Interviewer: A glutamine on one of the target's helices meets several of this antibody's heavy-chain residues. The target is a lysozyme inhibitor LprI N-terminal domain-containing protein from Alcaligenaceae: MTPRHRAILAPCLLLLAACGGEDPAPRQARSIADLERQGELPVLDRSEDLGGPDADGNGVRDDIDAWIARQGGAPARQDALRQLARSFRDALLARGDSVAAQEAAWRTTRGVSCVMARSGSSTEGADAVADMRKMSANTQARVLAYLDYSAALDGAILSLPAGDGCDE

The starting Fv has a heavy chain, HC, and a light chain, LC, each numbered sequentially: VH: QVQLVQSGAEVKKPGASVKVSCKASGYTFTSTNINWVRQAPRQGLEWMGMIGPNSGNTRYAQKFKDRVTMTRDTSTSTVYMELSSLRSEDTAVYYCARLENIFFNLTLLYWGQGTLVTVSS VL: DIVMTQTPLSLSVTPGQPASISCRSSESLLSFFGENLLYWYLHKPGQPPQLLIYLVSDRFSGVPDRFSGSGSGTDFTLKISRVEAEDVGVYYCMQGVKFPKTFGGGTKVEIK

Structure prediction before any mutation:
């Protein structure tokens, strides 16, 4: 089956969602639980462990790593997505530690640049960064940790990355 | 159906303590933080603090931190707010509210019915 | 603490006319997530506060489209295109970017 078949199905699915009585309530954003039920996100970890499961020790939460694999694409782009995911996990684990927060912020700046450089368009890159933020901050504890991280950066100066920001 | 049901109105004397309960139902109690907000007569809304019901961790506004204690009982899905050393200016309606997380949206979506605490001699 | 300043303190509006409420914060409300953590509540007499708008401009489910929010950084606005009798109450903005969470002083909306 050709790539055209997949493209045709995607527009039809969007049209059905827009036209059907099965559309979500008339609000602009849906809950993470809604997106999981609708198959738009994998079932995310909800443990109290801020970092979450990391079975292979690569610094990426297992559920996010599964999402990255499902995106497909070039290996270099998947590596960029993993680099970004590690930086978001670092930010979450830093919380209110200003030294760790600045280190995580620097890595986040690099990770965003890398994803943008390895995406086919600025829209594709920005969407991936936004999706990663949504998945990383899926519990109230994780959102609160990111808010503490943000507060710990107040007044910090961050350098722009040299080059594309990619580690590999 | 998410519901937060609070204990009834209280009348207290200055210097006493009050303990208001907030019983949660219709969701996984341990998944969301419960916040406390009050409104004194002819005044605006004032955030007092919050508690994570699984961990028991609390955050209090500086104004209240020496007089407020928030606790929970996971077996009954209930959060408590205790305010000590009451003064007449503590006369207010006290609300519990559930913190909702919708993609970074930490807002107070579901509120209890409110508990009037009157502090008078 | 982030200070939230609302203007005006009160509005008396002829039914069907527009209303506009300003909320200004002492610090930027832009979060790590790239969103401004600014919310609007309506507090009607005898009821708990109810969420109208989250993340500056997103209407909560069931909120009529005559309500709209806008702004960024430190300057935010709630607009009601045509005020109706059910809109009477006190409107509050709230920030969620830093602890303690803080509310504006409120804007009372009345029908004249």
């Amino acid at each position: 089956m050709t790539p055209r078949h997949r493209a045709i199905l995607a527009p039809c699915l969007l049209l059905l969602a827009a036209c059907g009585g099965e559309d979500p309530a008339p609000r602009q954003a849906r809950s993470i639980a809604d997106l999981e039920r609708q198959g738009e996100l994998p079932v995310l970890d909800r443990s109290e462990d801020l970092g979450g499961p990391d079975a292979d020790g690569n610094g990426v939460r297992d559920d996010i790593d599964a999402w990255i694999a499902r995106q497909g694409g070039a290996p270099a782009r998947q590596d960029a997505l993993r680099q970004l995911a590690r930086s978001f996990r670092d930010a979450l684990l830093a919380r209110g530690d200003s030294v760790a927060a600045q280190e995580a912020a620097w890595r986040t700046t690099r990770g965003v640049s890398c994803v943008m450089a390895r995406s086919g368009s600025s829209t594709e890159g920005a969407d991936a960064v936004a999706d990663m933020r949504k998945m990383s901050a899926n519990t109230q504890a994780r959102v609160l940790a990111y808010l503490d991280y943000s507060a710990a950066l107040d007044g910090a100066i961050l350098s722009l990355p040299a080059g594309d920001g990619c580690d590999e | 159906q998410v519901q937060l049901v609070q204990s009834g109105a209280e009348v207290k004397k200055p210097g006493a303590s009050v303990k208001v309960s907030c019983k949660a139902s219709g969701y996984t109690f341990t998944s969301t933080n419960i916040n406390w907000v009050r409104q004194a007569p002819r005044q605006g809304l004032e955030w007092m603090g919050m508690i994570g019901p699984n961990s028991g961790n609390t955050r209090y506004a500086q104004k209240f931190k020496d007089r407020v204690t928030m606790t929970r009982d996971t077996s009954t899905s209930t959060v408590y707010m205790e305010l000590s050393s009451l003064r007449s200016e503590d006369t207010a309606v006290y609300y519990c509210a559930r913190l909702e997380n919708i993609f970074f949206n930490l807002t107070l979506l579901y509120w209890g019915q409110g508990t009037l605490v009157t502090v008078s001699s | 603490d982030i200070v939230m300043t609302q203007t005006p303190l009160s509005l008396s509006v002829t039914p069907g006319q527009p209303a506009s409420i300003s909320c200004r914060s002492s610090e930027s409300l832009l979060s790590f997530f790239g969103e401004n953590l600014l919310y609007w509540y309506l507090h009607k007499p005898g009821q708990p506060p109810q969420l109208l708008i989250y993340l500056v401009s997103d209407r909560f489910s069931g909120v009529p489209d005559r309500f709209s929010g806008s702004g960024s950084g430190t300057d935010f606005t709630l607009k009601i295109s045509r005020v109706e009798a059910e809109d009477v109450g006190v409107y509050y903005c709230m920030q969620g970017v830093k602890f303690p969470k803080t509310f504006g002083g409120g804007t009372k909306v009345e029908i004249k």

How do they fit together?

Designer: All structures and outcomes here are computed, not measured. That glutamine, target Q140, forms backbone hydrogen bonds with HC N33 and L99. Nearby, HC M50, HC L106 and LC F99 gather around target L144, while HC R59 and LC K98 form salt bridges to target D148 and D154, respectively. The best design so far serves as each candidate's template.

Interviewer: Does HC E100→N with HC F104→W improve or worsen binding?

Designer: It worsens predicted binding greatly. In CDR-H3, E100 grazes target Q140, and F104 lies against target R133, K134 and A137. The candidate cannot be placed reliably. Tryptophan may be too bulky, but either mutation could be responsible.

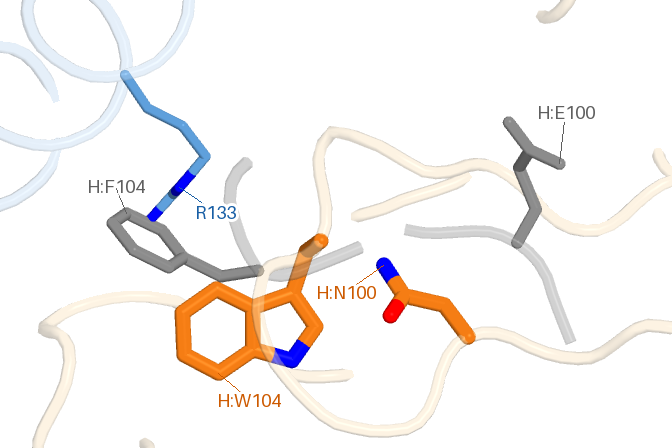
HC F104→W and E100→N with target R133, the template overlaid on the new pose, showing old side chains in gray, new ones in orange and target residues in blue. Dashes in these pictures mark polar contacts in a single prediction; the text goes by what most predictions agree on, which may be fewer bonds.

Interviewer: Is the candidate with HC L106→Y and LC V97→M worse than the template?

Designer: Yes, it is predicted to be far worse. HC L106 nestles against target V143 and L144, and LC V97 skims target L147. No dependable pose emerges, perhaps because larger side chains crowd this hydrophobic helix face.

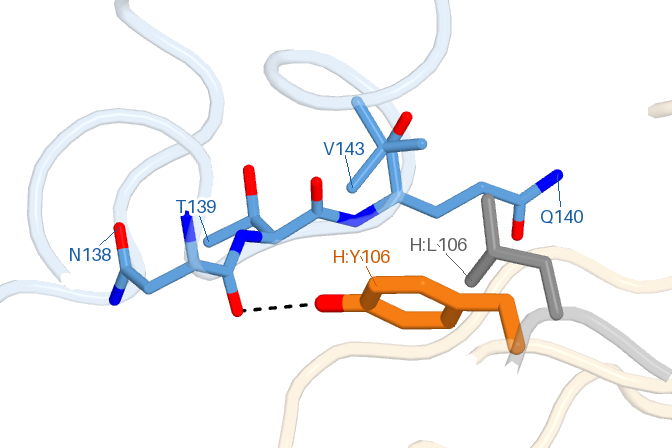
HC L106→Y, overlaid, with target N138, T139, Q140 and V143.

Interviewer: Is binding diminished by HC T32→N?

Designer: No, modelled binding is enhanced, and this becomes the template. This CDR-H1 position loosens its contact with target Q140, the pose shifts, and LC F32 gains target S150. The benefit may come from that repositioning, since the local contact doesn't explain it.

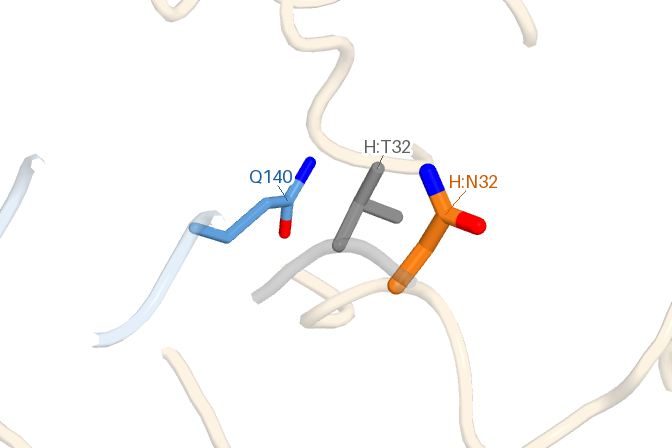
HC T32→N with target Q140.

Interviewer: Verdict on HC S31→Y with HC E100→P?

Designer: Strongly detrimental in the prediction. Both original residues only brush target Q140, yet the candidate has no trustworthy placement. Proline might distort CDR-H3, or tyrosine might not fit in CDR-H1.

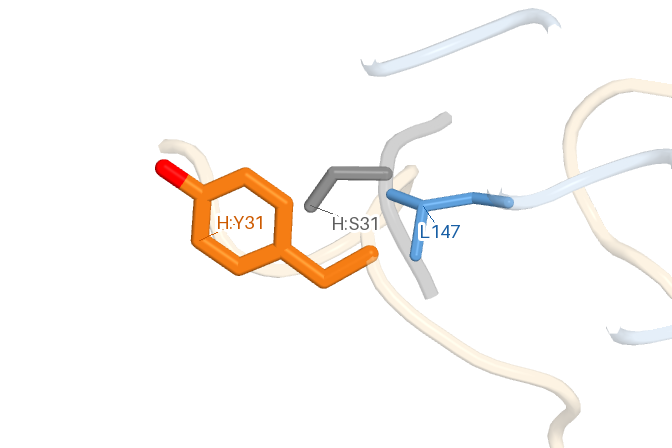
HC S31→Y, overlaid, with target L147.

Interviewer: Is HC S31→D with LC F33→M worse at binding?

Designer: No, the predictions are comparable, so the template stays. HC D31 remains at the fringe of target Q140. In a shifted pose, LC M33 keeps the ring's contact with target R133 but loses Y146, suggesting that a flexible hydrophobic residue can serve here.

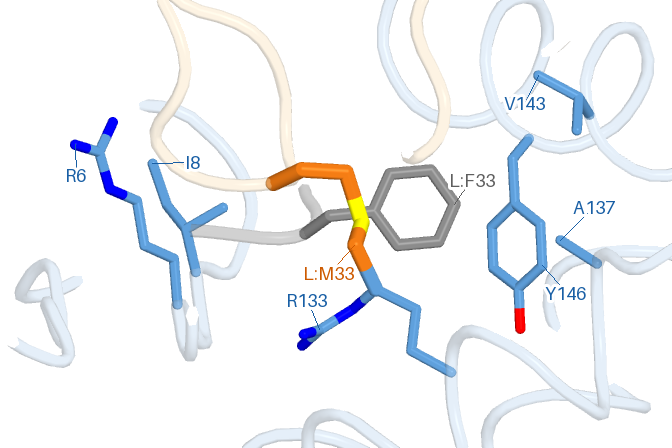
LC F33→M with target residues including R133, A137, V143 and Y146.

Interviewer: Does HC F104→L with LC F99→H help or hurt?

Designer: It hurts predicted binding badly. HC F104 rests on target K134 and A137, and LC F99 covers target L144. With a smaller residue at one site and a more polar ring at the other, the pose becomes uncertain. Lost hydrophobic packing is a plausible cause.

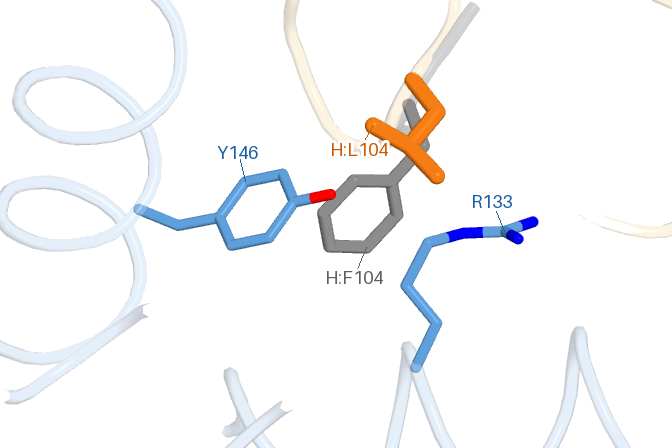
HC F104→L, overlaid, with target R133 and Y146.

Interviewer: Is HC E100→S with LC F32→D worse than the template?

Designer: Yes, it is computed to be much worse. HC E100 hardly reaches target Q140, but LC F32 presses against target Y149 and S150. Aspartate would put a charge against that aromatic surface, which could explain the lack of a settled pose, though the serine may contribute.

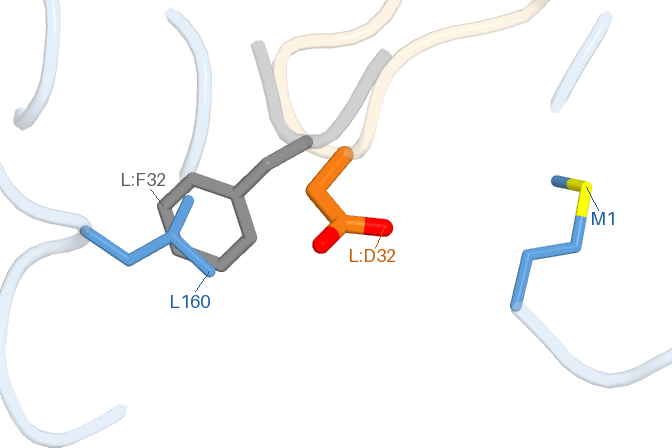
LC F32→D, overlaid, with target M1 and L160.

Interviewer: Does HC R59→E diminish binding?

Designer: Yes, predicted binding falls sharply. This CDR-H2 arginine pairs with target D148, and glutamate would replace attraction with repulsion. No reliable complex results, and here a single mutation is responsible.

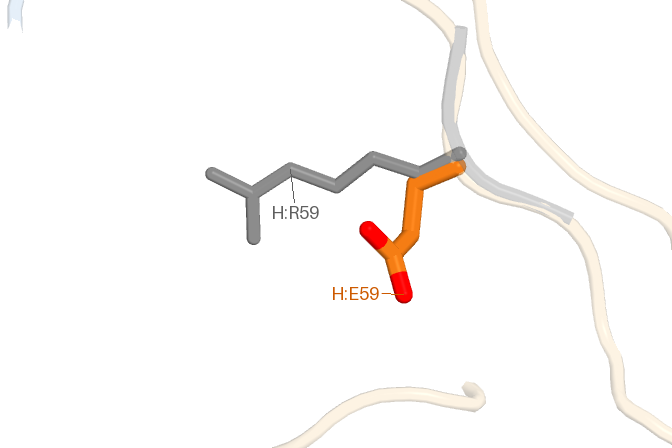
Close-up of HC R59→E, overlaid.

Interviewer: Your verdict on HC L99→D with HC N101→L?

Designer: Very detrimental, as modelled. HC L99 both packs against target Q140 and makes a backbone hydrogen bond to it, while HC N101 lightly contacts target A137 through Q140 and V143. The new pose is unresolved. Burying aspartate beside the glutamine may be costly, but the pair doesn't isolate that.

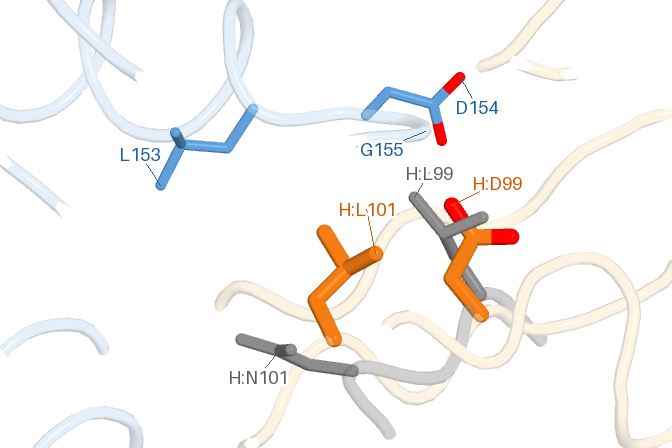
HC N101→L and L99→D, overlaid, with target L153, D154 and G155.

Interviewer: Is HC N32→L with LC K101→W worse at binding?

Designer: No, it is predicted to be better, and both mutations enter the template. Leucine settles against target Q140, which asparagine only grazed. In CDR-L3, tryptophan reaches target L144, where lysine had no consistent partner. As the pose shifts, LC F99 gains target L147, while HC N54 loses its packing against target E48 and LC F32 leaves target S150. Added nonpolar contact from either mutation may outweigh those losses.

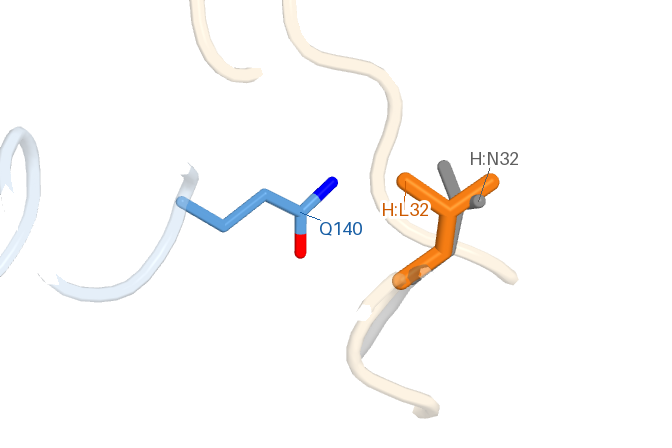
HC N32→L with target Q140.

Interviewer: Does HC L32→T with LC E35→M improve or worsen things?

Designer: It worsens expected binding, so neither is kept. Threonine still lies against target Q140, and LC position 35 makes no lasting target contact in either form. The pose moves, but the contacts don't explain the decline.

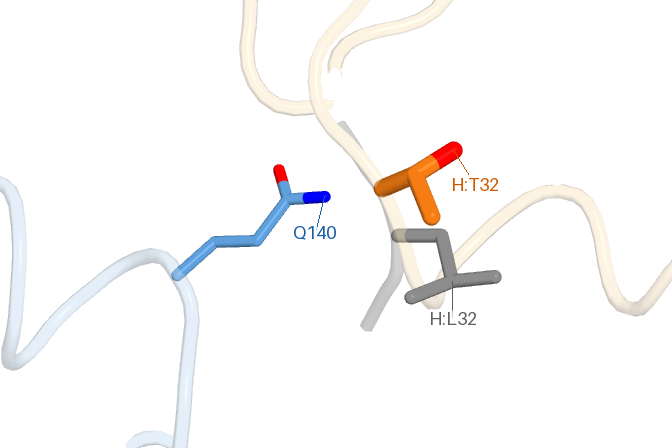
HC L32→T with target Q140.

Interviewer: Is the HC R59→N candidate worse than the template?

Designer: Yes, far worse in the prediction. Asparagine cannot supply the salt bridge to target D148, and the antibody finds no convincing position. Since a neutral replacement also fails, arginine's charge and reach probably matter in themselves.

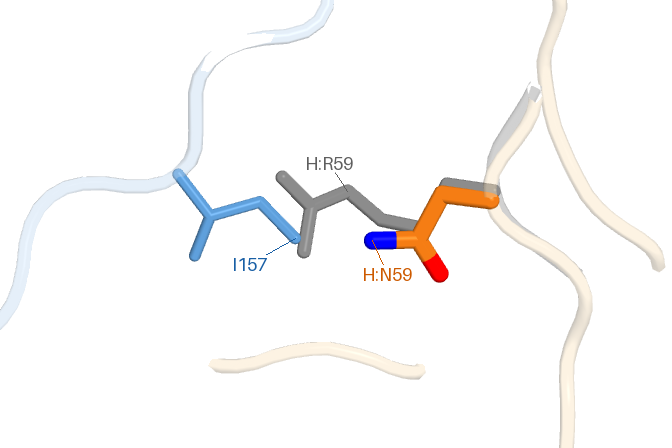
HC R59→N, overlaid, with target I157.

Interviewer: Is binding diminished with HC N101→L and HC F103→D?

Designer: No, it is predicted to be enhanced, and both are carried forward. HC L101 turns glancing contacts into packing against target T139 and V143. HC D103 trades the ring's contacts with target A29, R30 and K134 for a salt bridge to target R27. The pose shifts, and HC F104 gains target I32 and L35. Neither mutation can take sole credit, but leucine's presence here casts suspicion on its earlier partner, HC L99→D.

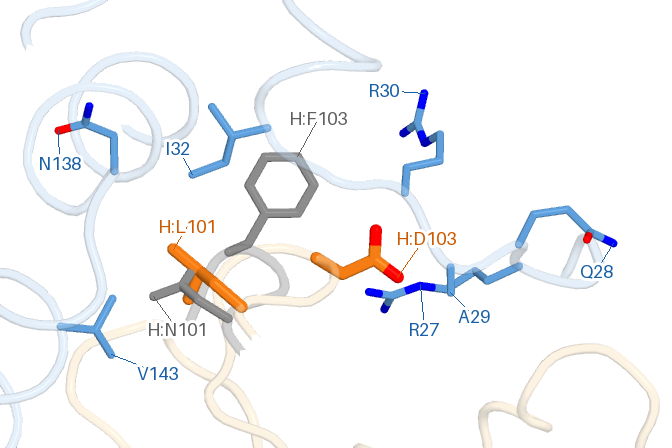
HC F103→D and N101→L with target residues including R27, A29, R30 and V143.

Interviewer: Verdict on HC E100→D with HC F104→T?

Designer: Neutral for computed binding, so the template stands. HC D100 still just brushes target Q140. Threonine keeps target K134 but gives up I32, L35 and L41. Elsewhere, HC N54 regains packing against target E48, and HC N33 loses a hydrogen bond to target Q140. The contacts don't explain why losing the ring costs so little.

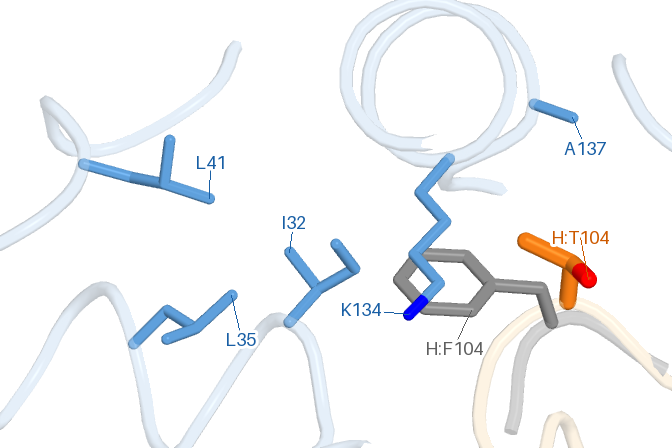
HC F104→T with target I32, L35, L41, K134 and A137.

Interviewer: Is HC L32→N with HC T107→I worse at binding?

Designer: No, they're predicted to be comparable, and the template is unchanged. Asparagine eases away from target Q140, HC N33 loses a hydrogen bond to that glutamine, and HC position 107 has no steady partner either way. Unless isoleucine compensates, this suggests LC K101→W supplied much of the earlier paired gain.

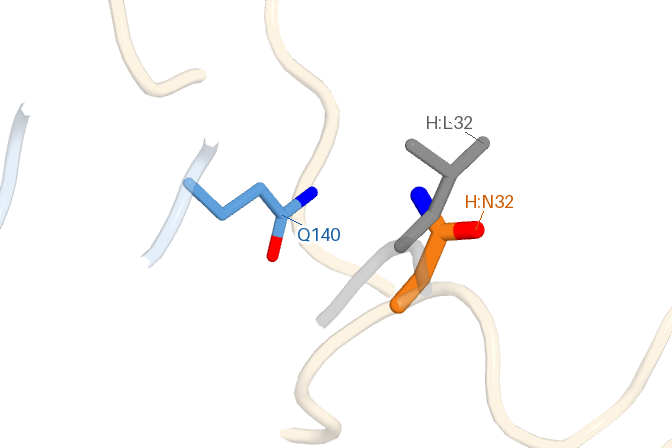
HC L32→N with target Q140.

Interviewer: Which design is best overall?

Designer: The one carrying HC T32→L, N101→L and F103→D with LC K101→W. It has a confidently modelled interface and is predicted to bind far better than the start: VH: QVQLVQSGAEVKKPGASVKVSCKASGYTFTSLNINWVRQAPRQGLEWMGMIGPNSGNTRYAQKFKDRVTMTRDTSTSTVYMELSSLRSEDTAVYYCARLELIDFNLTLLYWGQGTLVTVSS VL: DIVMTQTPLSLSVTPGQPASISCRSSESLLSFFGENLLYWYLHKPGQPPQLLIYLVSDRFSGVPDRFSGSGSGTDFTLKISRVEAEDVGVYYCMQGVKFPWTFGGGTKVEIK

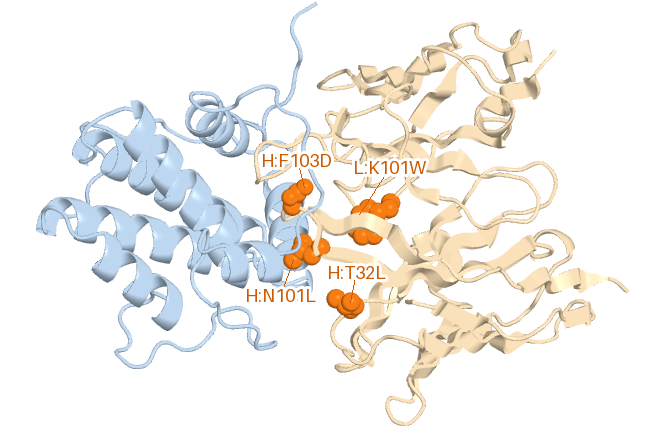
The whole final complex, with the target pale blue, the binder pale orange and side chains that differ from the start as orange spheres.

Interviewer: What does this target want from a binder?

Designer: The predictions favor arginine at HC 59 facing target D148, the clearest single requirement. They also favor nonpolar side chains along the helix bearing target Q140, V143 and L144: leucines at HC 99, 101 and 106, phenylalanine at LC 99 and perhaps tryptophan at LC 101. An aromatic at LC 32 suits target Y149, and aspartate at HC 103 suits target R27. Those preferences come from paired mutations, so they are less certain.

At HC 32, leucine or asparagine appears preferable to threonine, while HC 104 and LC 33 allow some variation. The predictions argue against removing the arginine, putting charges into the hydrophobic contacts, crowding the helix face or introducing proline at HC 100.